# Fitting a minibinder to an archaeal PHP domain protein

The target is an archaeal protein containing a polymerase/histidinol phosphatase (PHP) N-terminal domain, and the sequence used may cover only one domain.

Target: MPRVFGKEEFKMIPEFDFHVHTHYSDGLSEPVEMVEAATARGLRGIAITDHGPELSVGISPTKIEQMMNDVEIVNGDADIPVLLGIEANIIGLNGEIDIDEEILNRLDVVVGGLHNLASSAQIPKALAKDYLNTVMNTMKLQKIDILAHPFWFHEDLSKYLSQEDMEDFAKLAVRTGIAIELNTKYHSPSREVLTTCLREGVKLSLGTDAHTPSEVGDLTWQMSMIKKIGAKKEDLVLEEFL

Its site consisted mostly of loops, including His23 to Leu28, His51 to Gly58, and those carrying His115, His154 and His211, with Lys185, Tyr186, Ser214 and Glu215 on helices. The 70-residue binder faced it with two helices and their connecting loop.

Starting binder: DDEDLERAAEDLQEAFEWFERMSDKMLDRMNDGNGKKVTLSELMFFFDEFLHFLERAIEAAEEAEREERR

Here is the predicted structure of the unmutated complex.
């Protein structure tokens, strides 16, 4: 029986992990340990993206320079590219982030993540709208490369939003060149959101949100989802940050 | 077996290490007095993260149990 081919689709393997934490924020390990795990897993590159300082478990402001230097040293010794990044916190309804432009200009990759929503909304649909408006303001106004775990805020908020909302979000991502993350930890975003993003031409980024070496490069869920939605290599962020 | 049990024990140790280190950071932030408060959202984020670590430890223990019963 001859095999049905889509050959490249069936041989796509995980290559990059663009969302990884270290002891500089809420990961358990040194940057070098996470890079060793990435190398052992066969990744072609890894980004170190600790939480910004506004989050209570985020990197201390006084440690940011030390982290940047440490990652640069680790990159100099590594067998694979090690990207210097941060998961900047989205901290205000107007889309403000907690990393100064001077620091942003020195990073290889900037992930934007929302863990605290400055909203008094008490109805899920209203909260989801405030969430959406907030992240879209960040996408319009701030220099981020990747939007982390989109629509995850203690639950999947996309179920309270319309298809038009998803289309507007996706069109903005394309217009701004911002990639949307498929996040291992939260299995976020939903297939419905991803299908809309793919249809609009959004670039997708793969991130484990790893906090330990064993989690680095565990992209099984993402590879399964990529097959389900029919994404191709050109739809993924791969070497663009190298 | 000894390998599966060791992995489960390590994952459990990691969950409690994470809990201790991050709760200390959170309490330090609460005690700082610079006006920054830990919000309900951040507390829920903290618990969600701890649950993820525990789920890893539970999965490792379940794998060890399956291997033992084989």

All structures and effects on binding described here came from prediction, and none was measured in a laboratory. Each mutant was built on the running best and compared with it, and every replacement was in the binder.

## Helix 2 and the target's histidines

With E42D/E49T, the modelled interaction got stronger. The binder's Glu49 had formed a salt bridge with target Lys185 and a hydrogen bond with Tyr186, but it also sat near the like charge of target Asp26. Neutral Thr49 hydrogen-bonded to Lys185 without that repulsion. On the binder's shorter Asp42, a bond to target Ser56's side chain joined the existing one to its backbone. Either replacement could have helped, and both were carried forward.

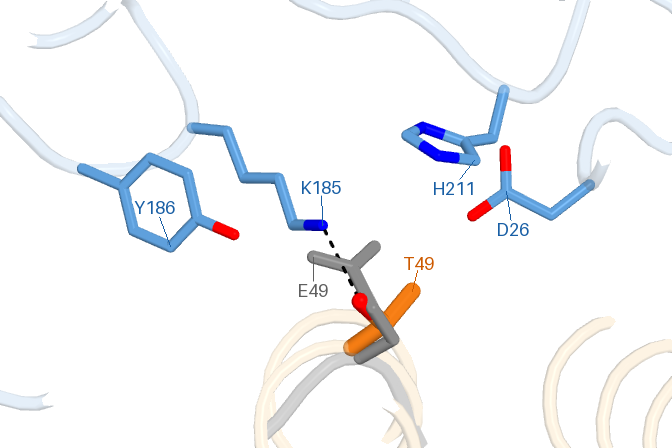
E49T near target Asp26, Lys185 and Tyr186, with the old side chain gray, the new one orange and target residues blue. These views use one predicted model apiece and draw its polar contacts as dashes; the text follows the consensus of the predictions, so the two can differ.

S41G/F45Y was superior by the score and became the running best. The binder's Phe45 had rested against target His51, Leu55, Val57 and His115. Tyr45 kept those contacts and added hydrogen bonds to target Asp26, His51 and His211, as its hydroxyl can both donate and accept. Gly41 gave up serine's bond to target Asn116, so the tyrosine was the likelier source of the gain, though it was not tested alone.

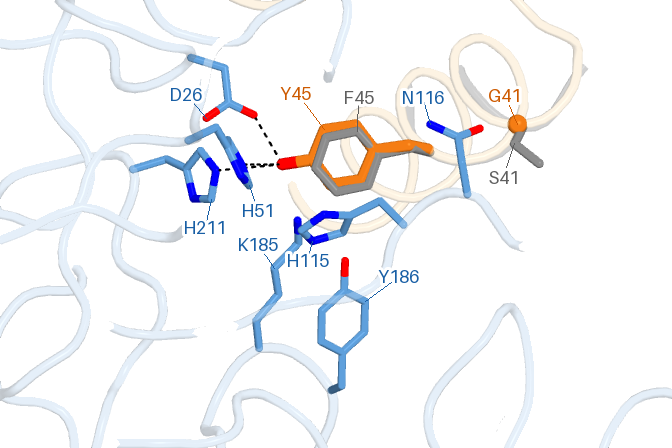
F45Y and S41G with target Asp26, His51, Asn116 and His211.

## From the rim to the centre

R7K/R21N/M44I/R56E left the prediction about level and was not kept. The binder lost the hydrogen bonds from Arg7 and Arg56 to target Ser214, and from Arg21 to the backbone of target Leu28. Ile44 took over methionine's contact with target His154, while Glu56 sat near the like charge of target Glu215. These arginine bonds were apparently dispensable.

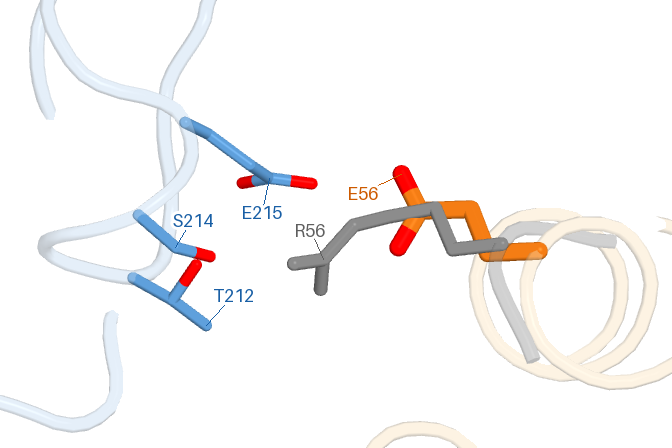
R56E beside target Thr212, Ser214 and Glu215.

R7K/Y45E was predicted to bind more weakly. The binder's Glu45 reached target Lys185 and Tyr186, but lost tyrosine's bonds to Asp26, His51 and His211. Since R7K had just been tolerated in other company, position 45 was the main suspect. A carboxylate probably suited the surroundings of target Asp26 poorly, even with a new salt bridge.

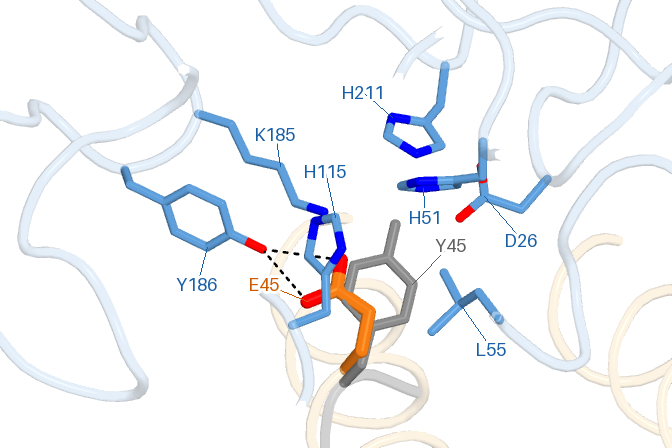
Y45E among target Asp26, His51, Lys185, Tyr186 and His211.

R7Q/E14K/R29K/D48E came out far behind in the prediction. On the binder, Gln7 lost the bond to target Ser214, and Lys14 stayed against target Leu28 but left Thr212. Lys29 still bonded to the backbone of the target's Pro53 to Gly58 stretch, and Glu48 still bonded to target His154. The charge reversal at 14 may have mattered, but these modest contact changes did not explain so large a drop.

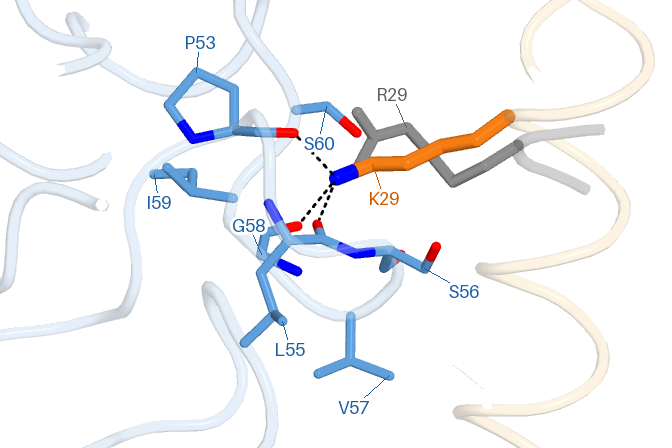
R29K along the target loop from Pro53 to Ser60.

## Helix 1 and the target's Asp26 loop

For R7F/E14D/E17V/K25E, predicted binding was about unchanged, so the running best stayed. The binder's Phe7 and Glu25 had no lasting contacts, whereas Lys25 had bonded to the backbone of target Tyr24 and Ser25. Asp14 remained against target Leu28, but Val17 only grazed it. This edge of helix 1 seemed forgiving.

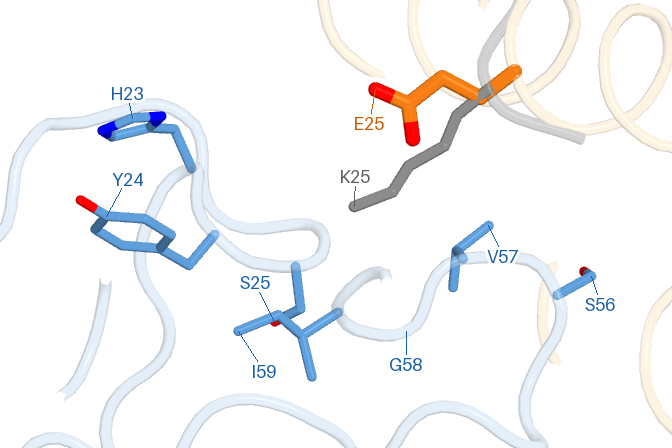
K25E near target Tyr24, Ser25 and Val57.

E14D/W18Y/D48E/F53L was predicted to bind more tightly, and all four replacements were carried forward. The binder's Trp18 had bonded to the backbone of target Asp26; Tyr18 bonded to its side chain and still covered Leu28. The longer Glu48 kept its bond to target His154 and also reached Tyr186. Asp14 preserved the contacts with target Leu28 and Thr212, while Leu53 largely withdrew from where phenylalanine had met His211 and Thr212. The binder's Arg56 also gained a salt bridge with target Asp218. The new polar contacts were plausible contributors, but no replacement was isolated, and D48E had also appeared in a much weaker mutant.

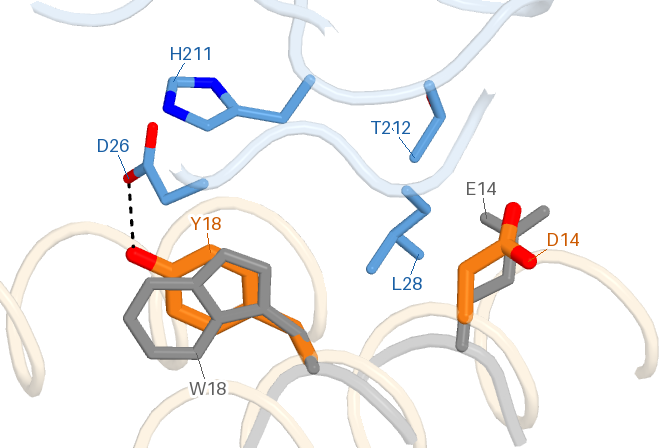
W18Y and E14D with target Asp26, Leu28 and Thr212.

M22Y/R29Q scored about the same and was set aside. The binder's Met22 had lain against target Asp26 and Val57, and Tyr22 added bonds to the backbone of Ser25 and Gly27. However, binder Lys25 lost its backbone bonds to target Ser25 and Val57, so the effects may have cancelled. Gln29 bonded to the backbone of target Ser56, where arginine had used Pro53.

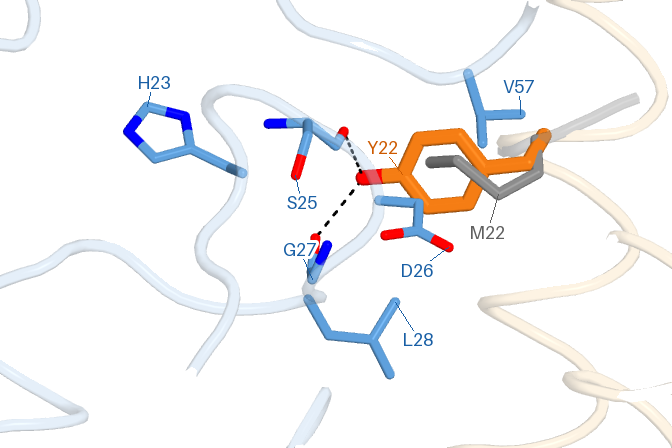
M22Y beside target Ser25, Asp26, Gly27 and Val57.

D14N/Y18A/M26Y/D42L was far inferior by the score. The model could not place this binder reliably, so its new contacts were unknown. Ala18 lacked the ring and hydroxyl that had engaged target Asp26 and Leu28, and Leu42's side chain could not hydrogen-bond to target Ser56 or Asn116. Tyr26 added bulk where methionine had met target Ser56 and Val57, and Asn14 removed a charge. Any of these could have contributed.

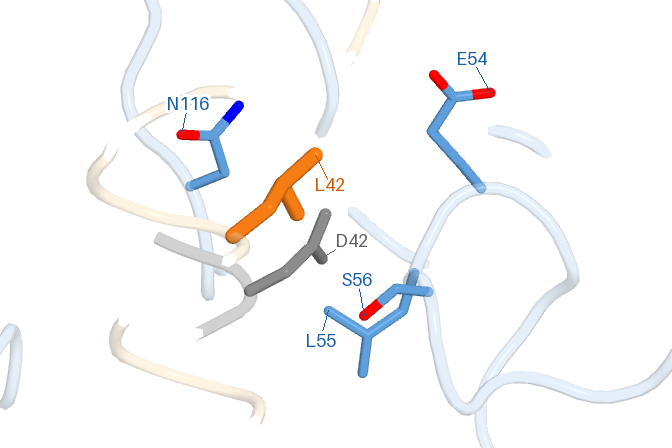
D42L with target Glu54, Leu55, Ser56 and Asn116.

M22Y/M26I came out level in the prediction and was not adopted. The binder's Tyr22 again bonded to the backbone of target Ser25 and Gly27 while its Lys25 let go of Ser25. Ile26 kept target Val57 but lost Ser56, suggesting that a shorter hydrophobic side chain sufficed there.

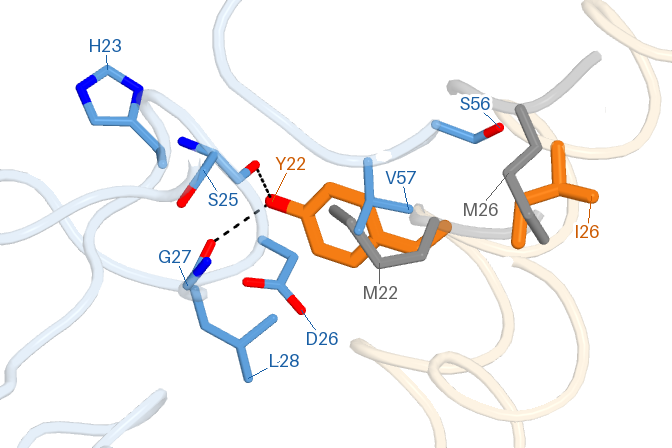
M22Y and M26I near target Ser25, Gly27, Ser56 and Val57.

## Both helices and the connecting loop

The modelled interaction got weaker with R29M/V38I/Y45Q/E48I. The binder's Gln45 kept bonds to target Asp26 and His51 but lost His211 and some of the ring's packing. Ile48 lay against target Lys185 and Tyr186, unable to make glutamate's hydrogen bonds. Met29 lost the backbone bond to target Pro53, and Ile38, like valine, only brushed target Ser56. The combined loss of polar contacts may have been responsible.

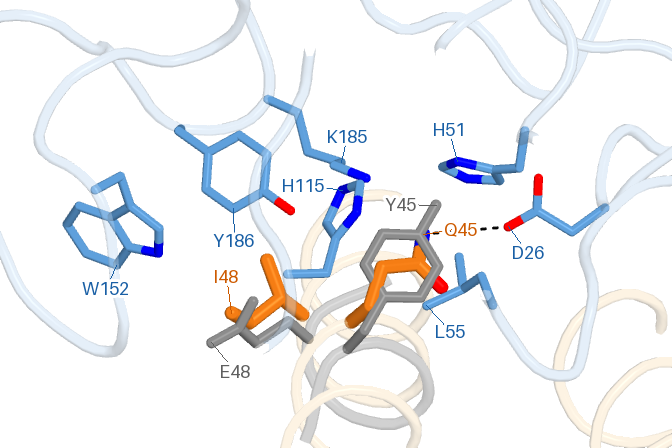
Y45Q and E48I with target Asp26, His51, Lys185 and Tyr186.

E6K/M22Y made no real difference to the score. Binder position 6 had no persistent target contact with either charge. Tyr22 made its usual bonds to the target backbone, and binder Lys25 again lost target Ser25. The running best was retained.

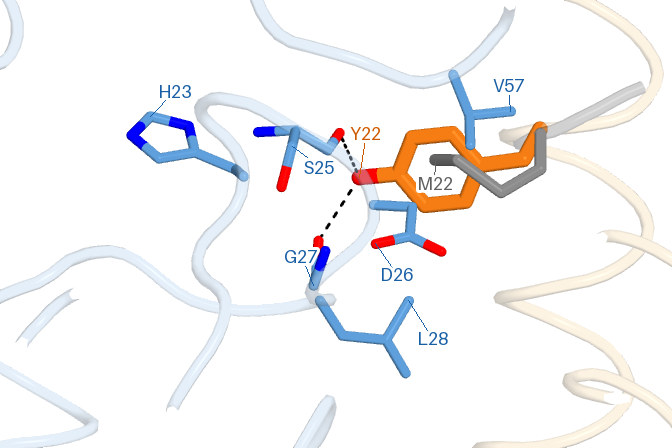
M22Y against the target loop containing Ser25, Asp26 and Gly27.

M22Y/S23G was likewise neither ahead nor behind in the prediction. Binder position 23 stayed clear of the target as serine or glycine, and Tyr22 repeated the exchange with Lys25. The two binder side chains seemed to compete for the backbone of target Ser25.

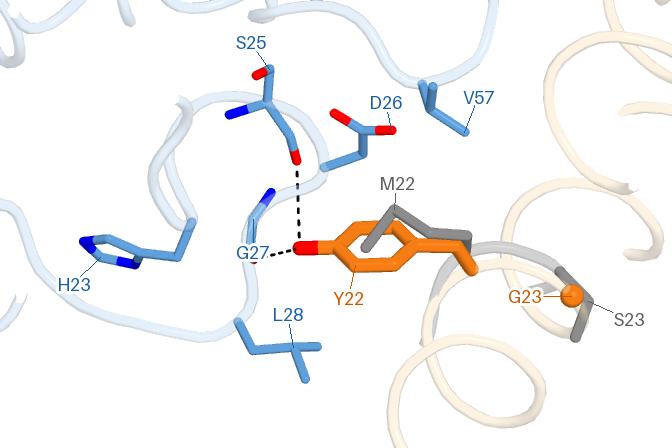
M22Y and target Ser25, Gly27 and Val57.

R21K/M22Y/M26L/R56L was predicted to bind about as tightly as the running best, which stayed. The binder's Lys21 lost arginine's hold on target Leu28, Tyr22 bonded as before, and Leu26 kept target Val57. Leu56 still touched target Glu215 but gave up the Ser214 bond and the Asp218 salt bridge, which suggested that neither was essential.

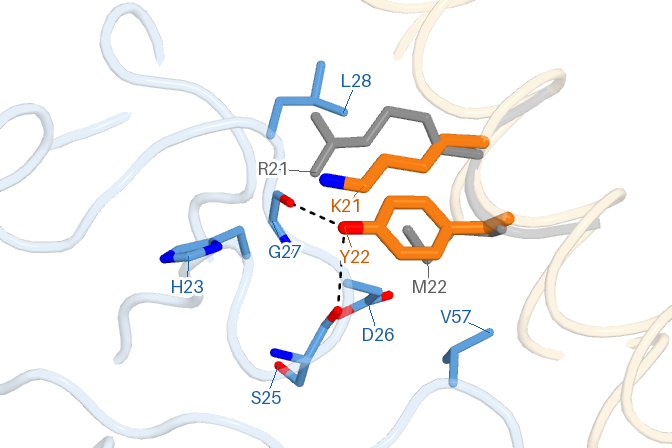
M22Y and R21K near target His23, Ser25, Gly27 and Leu28.

K36G/R56K also left the modelled interaction essentially as it was, and was not kept. Gly36 in the binder's loop lost lysine's contact with target Glu54. Lys56 touched target Glu215 without arginine's bonds to Ser214 and Asp218. Such peripheral contacts probably contributed little because water competes well for them.

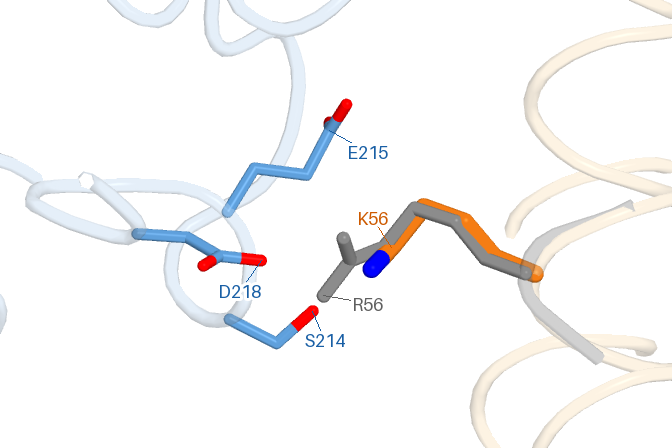
R56K with target Ser214, Glu215 and Asp218.

## The middle of helix 2

Y45L/E48D scored on a par with the running best and did not replace it. The binder's Leu45 lay against target His51, Leu55 and His115 with none of tyrosine's hydrogen bonds. Asp48 touched target Tyr186 but no longer bonded to it or to His154. The contacts did not explain why these losses cost so little.

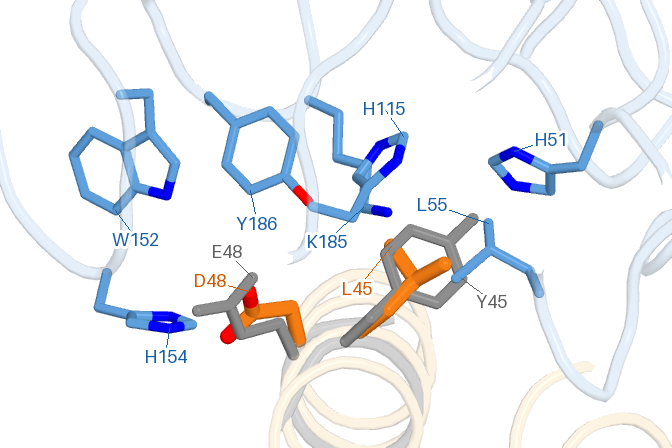
Y45L and E48D with target His51, Leu55, His115, His154 and Tyr186.

Y45N/E48D produced no clear change in predicted binding either. The binder's Asn45 retained only the bond to target Asp26, and Asp48 again simply rested against target Tyr186. Binder Leu53 gained contact with target Thr212 and Glu215, perhaps compensating. Tyrosine was therefore not required at 45 in this background, which made it hard to blame Gln45 alone for the earlier decline.

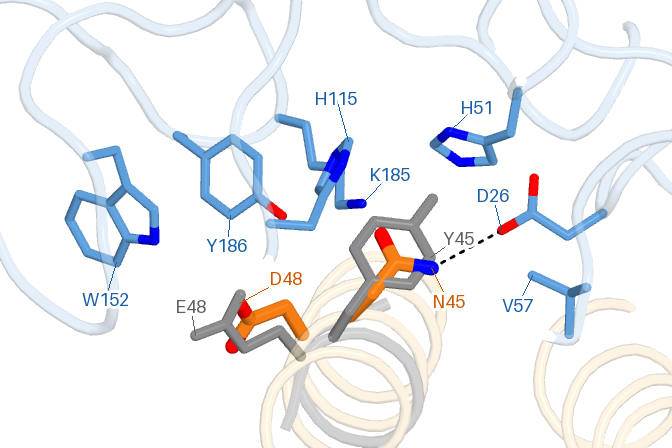
Y45N and E48D near target Asp26, His51 and Tyr186.

## The overall best design

The best design carried E14D/W18Y/S41G/E42D/F45Y/D48E/E49T/F53L. It came out far ahead of the start in the prediction, with a confidently modelled interface.

Final binder: DDEDLERAAEDLQDAFEYFERMSDKMLDRMNDGNGKKVTLGDLMYFFETFLHLLERAIEAAEEAEREERR

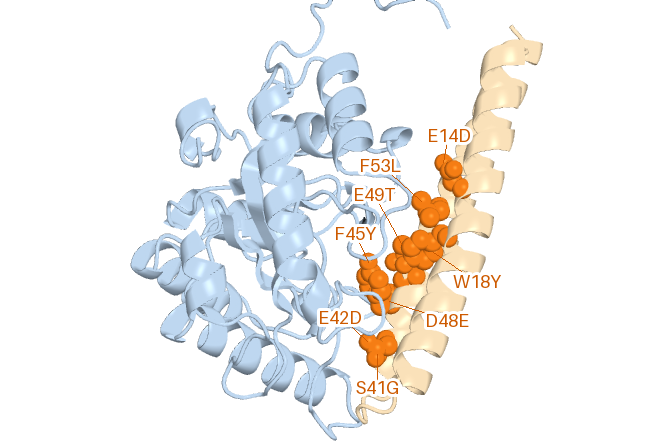
The final complex, with the target pale blue, the binder pale orange and side chains that differ from the start as orange spheres.

## What this target wants from a binder

The predictions favored uncharged hydrogen-bonding side chains around target Asp26: tyrosine at binder position 18, which also covered target Leu28, tyrosine at 45 among the target's histidines, and threonine at 49 beside target Lys185. Leucine and asparagine were tolerated at 45 alongside Asp48. The favored design also used aspartate at 42 for target Ser56 and Asn116, and glutamate at 48 for target His154 and Tyr186, although the bonds from 48 were dispensable in some mutants. Hydrophobic side chains at binder positions 22 and 26 covered target Val57.

The predictions argued against glutamate at 45 or 49, near target Asp26, even when it could pair with Lys185. They also warranted caution about lysine at 14, and about stripping the polar groups from 18 and 42 together, though both warnings came from mutants with several replacements. Binder positions 7, 21, 25, 36 and 56 tolerated change, and the extra hydrogen bonds from tyrosine at 22 brought no predicted gain.